Designing a minibinder for the SpoOM protein of Falsibacillus

How does a small protein grip a surface made of β-strands and studded with charges of both signs? This site on Falsibacillus SpoOM sets aspartates and arginines close together, alongside small polar side chains, a phenylalanine and backbone groups available for hydrogen bonding.

The target sequence, which may be one domain of the protein: MLFHERLLKNKIGMPKACLYLDNDVYSKGGCINGQIEVKGGSAKKKIKRYDIDLISIDQFQKKEETINSRSVFCSHDCSPNKTGTFSFVLNIPDNIEKAAETKKFCVLIRVVLENAHSIIQKYPIHINQLVD

The starting binder, 68 residues long: HRLTPAEREAERALRRHQRRNVRLMRAAAGGSQELPARIRDSFEEHVEAAYRSLGLPVPEQYELVVRN

The binder pairs its single strand with the target's Ser69, Ser71 and Phe73, while its second helix lies across the nearby side chains. All structures and binding outcomes here are computational estimates, and none has been measured. Each variant is made from the template, meaning the best design so far.

1. Q: In the binder's strand, Glu63 forms a salt bridge with target Arg70 and rests on Val72, while Val65 only grazes target Ser69 and Arg70. Is the effect of Glu63→Ala with Val65→Leu on affinity positive, negative, or null? A: Negative, by prediction, so the template stays. The variant has no reliable bound structure. Losing the salt bridge is a plausible cause, but the larger leucine could also contribute.

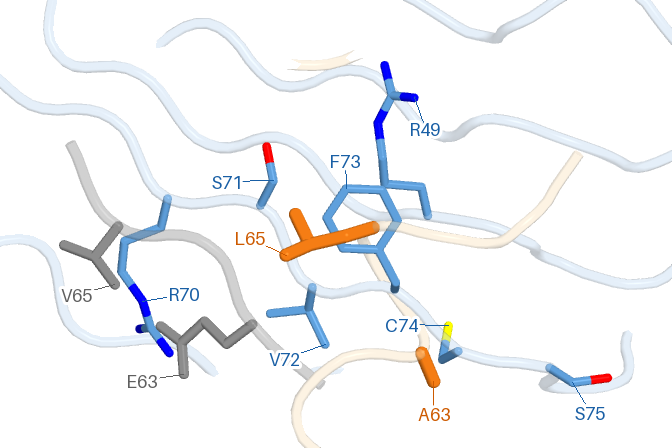
Glu63→Ala and Val65→Leu laid onto the template's pose near target Arg70 and Val72, with old side chains gray, new ones orange and target residues blue. Dashes in these pictures mark polar contacts in a single prediction; some don't hold up in repeat predictions, and the text doesn't count them.

2. Q: Pro36, in the binder's second helix, sits against target Thr66. Would the Pro36→Tyr variant outcompete the template for the target? A: Yes, it is predicted to win by a wide margin, and it becomes the template. Tyrosine also lies against Thr66, while binder Arg40 stops packing against target Ser71. These contacts hardly explain so large a gain. Replacing proline may let the helix settle more comfortably.

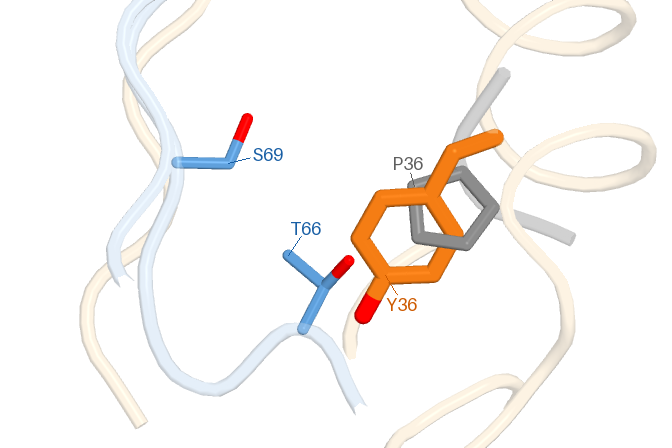
Pro36→Tyr beside target Thr66 and Ser69.

3. Q: Binder Tyr36 now leans on target Thr66. Should I expect Tyr36→Leu to boost binding? A: No, expect a decline, so Tyr36 stays. Leucine only brushes target Asp53, Thr66 and Ser69. Binder Gly31 and Gln33 gain hydrogen bonds to target Thr66 and Asp53 respectively, but binder Asp41 loses its salt bridge to target Arg49. The cost may come from a shift in how the helix sits.

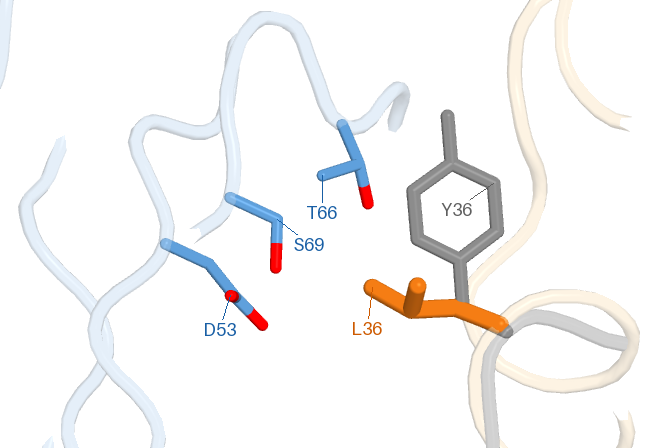
Tyr36→Leu with target Asp53, Thr66 and Ser69.

4. Q: Met25, in the binder's first helix, makes only glancing contact with target Ser69. Does binding survive Met25→Ser intact? A: No, predicted binding weakens sharply, and Met25 is kept. Serine has no lasting contact with the target. Binder Gly31, Tyr36 and Arg67 pick up contacts, but Asp41 again loses target Arg49. Methionine's long nonpolar side chain may support the binder's own packing in a way that small, polar serine cannot.

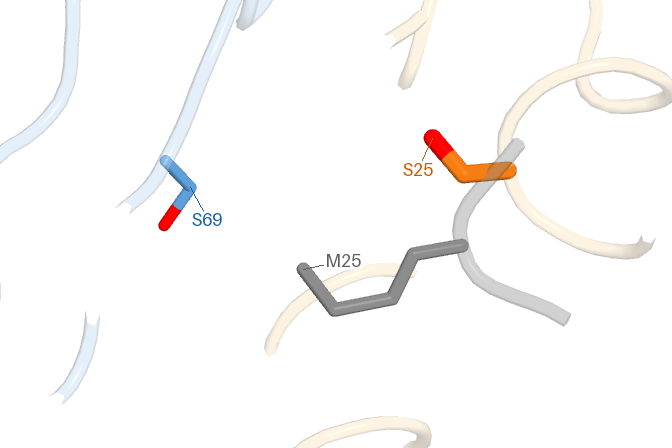
Met25→Ser near target Ser69.

5. Q: Tyr62, in the binder's strand, pairs backbone to backbone with target Phe73 and also packs against it. Is the effect of Tyr62→Lys on affinity positive, negative, or null? A: Strongly negative in the model, so tyrosine remains. No dependable binding arrangement emerges. Lysine can offer the same backbone hydrogen bonds, which suggests that the aromatic ring matters, perhaps by covering Phe73 and steadying the strand.

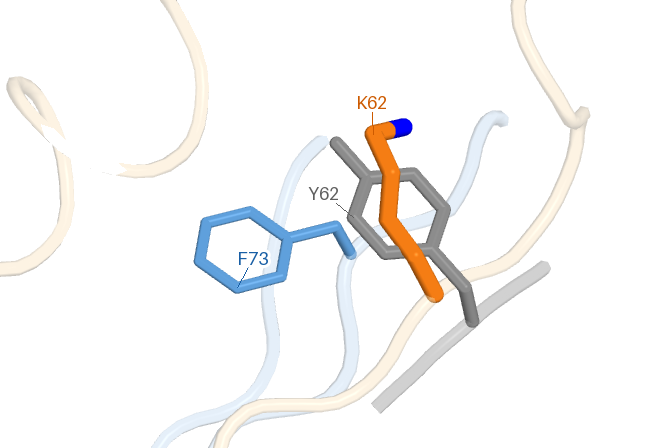
Tyr62→Lys with target Phe73.

6. Q: Glu60, in the loop before the binder's strand, skims target Phe73, Cys74 and Ser75. Would the Glu60→Lys variant outcompete the template? A: Plausibly not; they are predicted to be evenly matched, and the template stands. Lysine skims the same residues, and binder Gln33 gains a hydrogen bond to target Arg110. Charge probably matters little beside these uncharged, lightly touched neighbors.

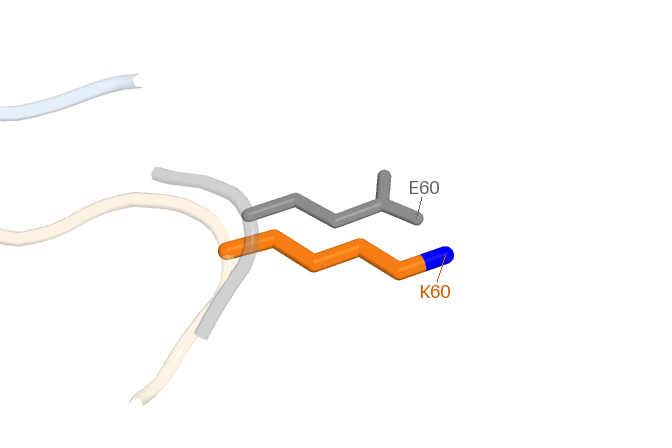
Glu60→Lys, with no target residue close enough to be drawn.

7. Q: On the second helix, binder Arg40 forms salt bridges with target Asp51 and Asp53 and hydrogen bonds with Ser69 and Ser71, despite lying near Arg49 and Arg110. Binder Asp41 pairs with target Arg49. Should I expect Arg40→Glu with Asp41→Glu to boost binding? A: No, expect a steep decline; neither mutation is kept. The binder can no longer be placed with confidence. Pointing glutamate at the target's aspartates probably turns attraction into repulsion, although lengthening residue 41 may add to the damage.

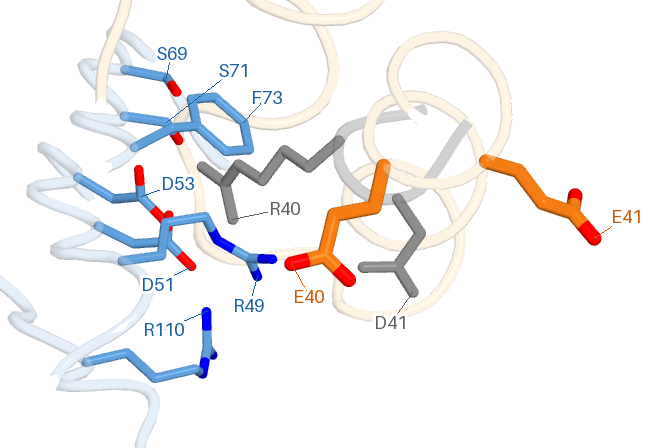
Arg40→Glu and Asp41→Glu laid onto the template's pose near target Arg49, Asp51, Asp53 and Arg110.

8. Q: Ala37, in the binder's second helix, makes no consistent contact with the target. Does binding survive Ala37→Gln intact? A: Yes, and it is predicted to improve, making this the new template. Glutamine lies against target Arg110 and hydrogen-bonds to it. Its longer side chain apparently brings a polar amide within reach of an arginine too distant for alanine.

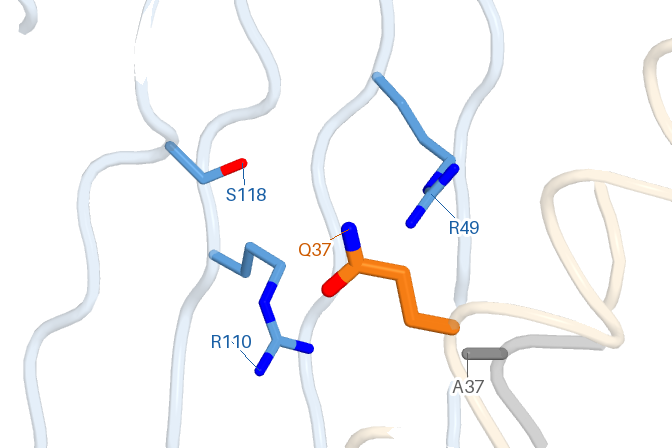
Ala37→Gln with target Arg49, Arg110 and Ser118.

9. Q: Binder Val22, in the first helix, has no regular target partner, while Tyr36 rests on target Thr66. Is the effect of Val22→Ala with Tyr36→Lys on affinity positive, negative, or null? A: Positive, as computed, and both mutations enter the template. Ala22 also lacks a partner, and Lys36 scarcely reaches Thr66. Elsewhere, binder Gln33 gains a hydrogen bond to target Glu64, and binder Arg67 settles against target Asn91. Neither mutation can be credited alone, but close packing between position 36 and Thr66 appears dispensable.

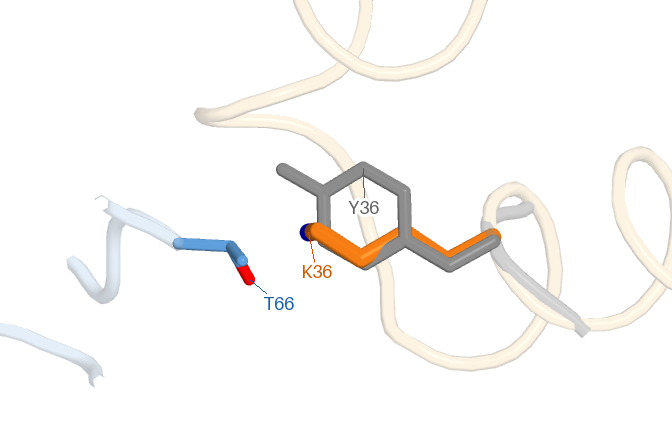
Tyr36→Lys beside target Thr66.

10. Q: Glu44, in the binder's second helix, lies against target Phe73. Would the Glu44→Lys variant outcompete the template? A: Plausibly not; they look evenly matched in the model, so Glu44 stays. Lysine keeps the Phe73 contact but approaches the like charge of target Lys48, and binder Arg67 leaves target Asn91. The packing probably relies on the side chain's carbon stem, which both residues supply.

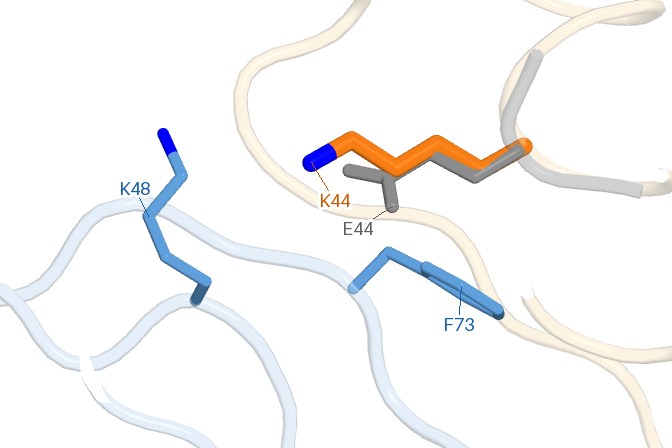
Glu44→Lys with target Lys48 and Phe73.

11. Q: Binder Gly30, in the loop between the helices, lightly touches target Glu64 and Glu65. Binder Gln37 now hydrogen-bonds to target Arg49 and rests on Arg110. Should I expect Gly30→Arg with Gln37→Asp to boost binding? A: No, expect about the same; the template is retained. Arg30 forms a salt bridge with Glu65, as Asp37 does with Arg49 and Arg110. However, Asp37 sits near target Asp51, and binder Arg67 loses target Asn91. Repulsion and the cost of stripping water from charges may cancel the gains.

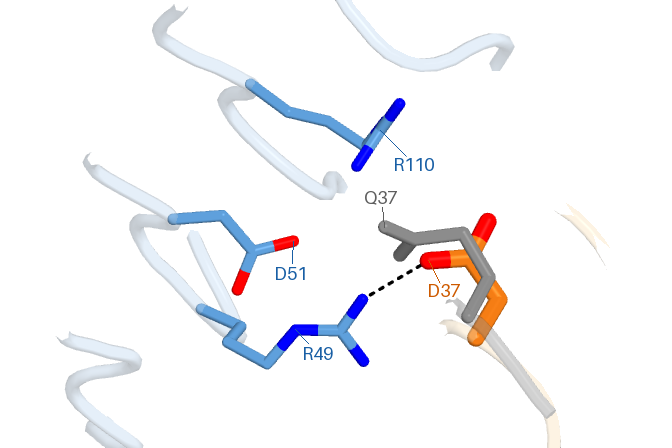
Gln37→Asp among target Arg49, Asp51 and Arg110.

12. Q: Binder Gln37 contacts target Arg49 and Arg110, while binder Glu63 has its salt bridge to target Arg70 and touches Val72. Does binding survive Gln37→Arg with Glu63→Gln intact? A: Yes, it is predicted to stay about level, and the template is unchanged. Arg37 finds no stable partner, perhaps repelled by the target's arginines. Gln63 hydrogen-bonds to Arg70 and packs against it and Val72, suggesting that a neutral amide can stand in for the acid.

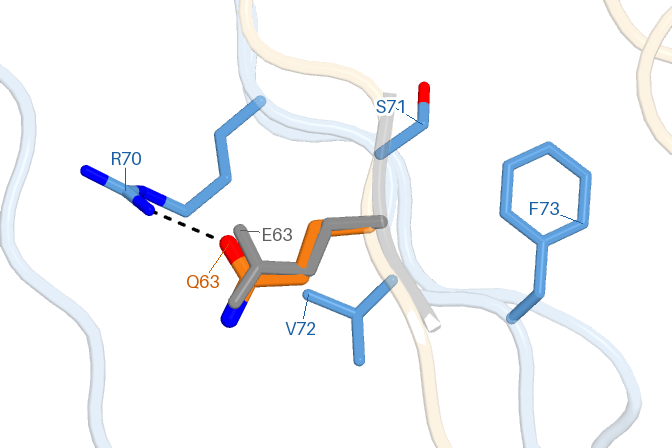
Glu63→Gln with target Arg70, Ser71, Val72 and Phe73.

13. Q: The binder's terminal Asn68 hydrogen-bonds to the backbone of target Thr66 and Ile67, and makes a backbone hydrogen bond to the target's own Asn68. Is the effect of binder Asn68→Val on affinity positive, negative, or null? A: Essentially null, by prediction, so asparagine stays. Valine keeps the bond to target Asn68 and trades the others for packing against Ile67. Nonpolar contact may roughly repay the lost hydrogen bonds.

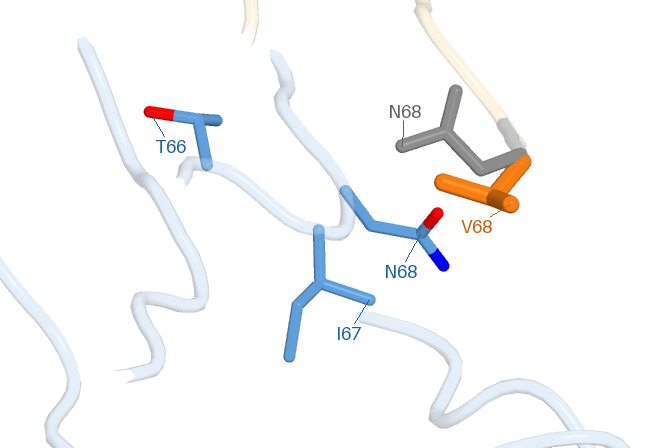
Binder Asn68→Val beside target Thr66, Ile67 and Asn68.

14. Q: Binder Glu44 rests on target Phe73, and binder Glu63 engages target Arg70 and Val72. Would a variant with Glu44→Asp and Glu63→Lys outcompete the template? A: No, it is predicted to lose heavily and is set aside. Its position on the target is too uncertain to assign contacts. Repulsion between Lys63 and Arg70 would fit the other results at position 63, although the shorter Asp44 might also cover Phe73 poorly.

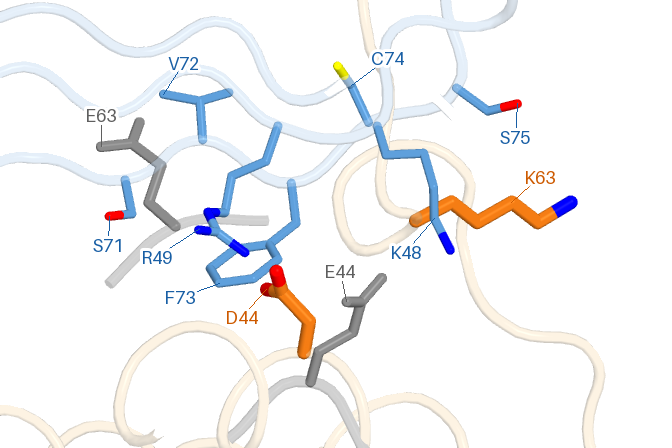
Glu44→Asp and Glu63→Lys laid onto the template's pose near target Lys48, Val72 and Phe73.

15. Q: In the binder's second helix, Gln33 hydrogen-bonds to target Glu64, and Phe43 presses against target Phe73. Should I expect Gln33→Asn with Phe43→Ile to boost binding? A: No, expect a large decline, leaving the template in place. Asn33 only grazes target Glu64 and Arg110, while Ile43 still meets Phe73. Binder Lys36 gains a hydrogen bond to target Thr66, and binder Arg67 moves from target Asn91 to Asn68. The shorter amide, the loss of an aromatic ring, or both could be responsible.

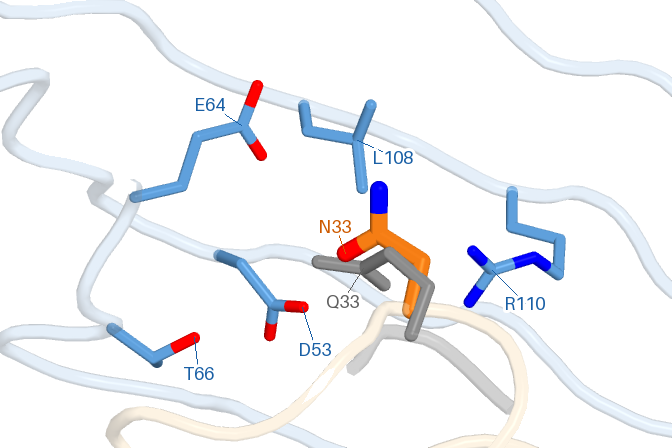
Gln33→Asn near target Asp53, Glu64, Thr66 and Arg110.

16. Q: Binder Glu44 still sits against target Phe73. Does binding survive Glu44→Asn intact? A: Yes, modelled binding is about the same, and Glu44 is retained. Asparagine also packs against Phe73. Together with the lysine result, this suggests that the contact needs neither a negative charge nor a long side chain.

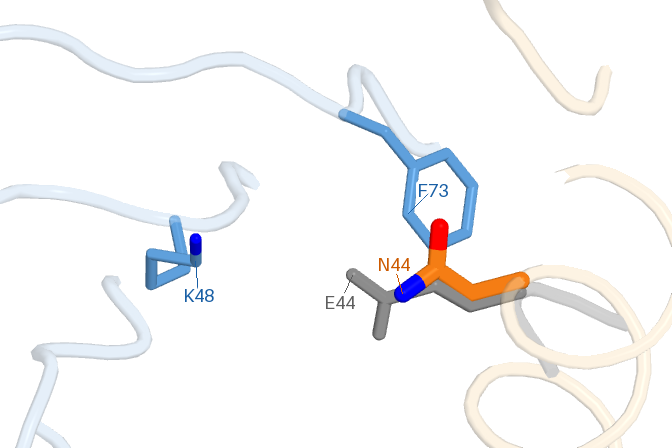
Glu44→Asn with target Lys48 and Phe73.

17. Q: Arg67, in the binder's tail, leans on target Asn91. Is the effect of Arg67→Gln on affinity positive, negative, or null? A: The computed effect is about null, so the template holds. Glutamine rests against target Asn68 instead. This end of the binder seems able to exchange one polar neighbor for another at little cost.

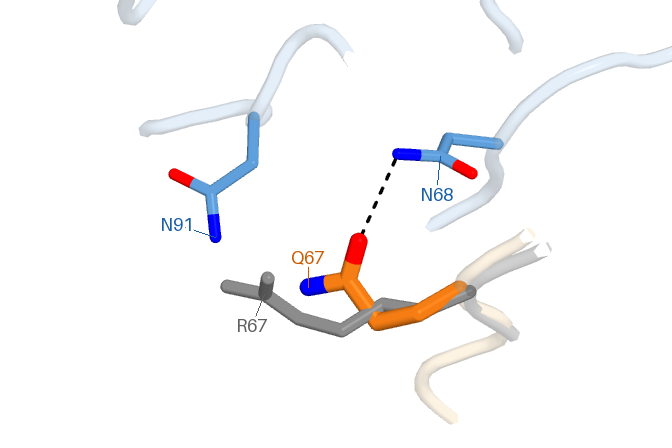
Arg67→Gln with target Asn68 and Asn91.

The best design overall is variant 9, which carries Val22→Ala, Pro36→Lys and Ala37→Gln relative to the start. Its interface is modelled with confidence, and its predicted binding is far better than the starting binder's.

Its sequence: HRLTPAEREAERALRRHQRRNARLMRAAAGGSQELKQRIRDSFEEHVEAAYRSLGLPVPEQYELVVRN

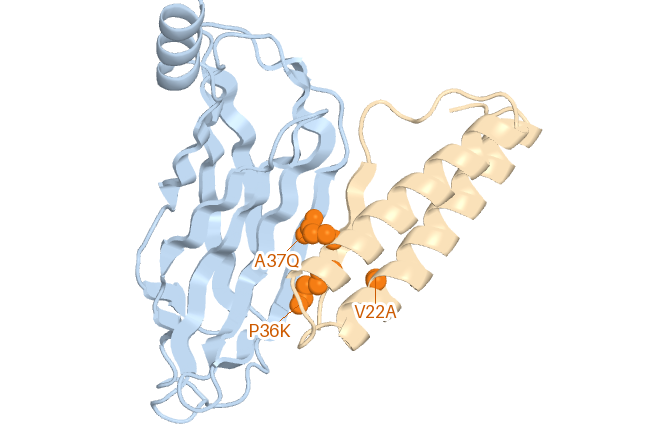
The whole final complex, with the target pale blue, the binder pale orange and side chains that differ from the start as orange spheres.

What does this target want from a binder? The predictions favor a strand whose residues 62, 64 and 66 pair with the backbone of target Phe73, Ser71 and Ser69. They favor aromatic Tyr62 against target Phe73, and glutamate or probably glutamine at binder position 63 beside target Arg70. On the second helix, they favor Arg40 facing target Asp51 and Asp53, Asp41 facing target Arg49, and Gln37 reaching toward target Arg49 and Arg110. Binder Gln33 and Phe43 are worth preserving, although they, like residues 40, 41 and 63, are only tested in paired mutations. At position 36, tyrosine beats proline and leucine, and lysine does well alongside Ala22.

Binder positions 44, 60, 67 and 68 accept the single mutations tried without predicted gain. The predictions argue against lysine at 62, and probably against an acid at 40 or a positive charge at 63. They also disfavor shrinking Met25 to serine, even though that methionine hardly touches the target.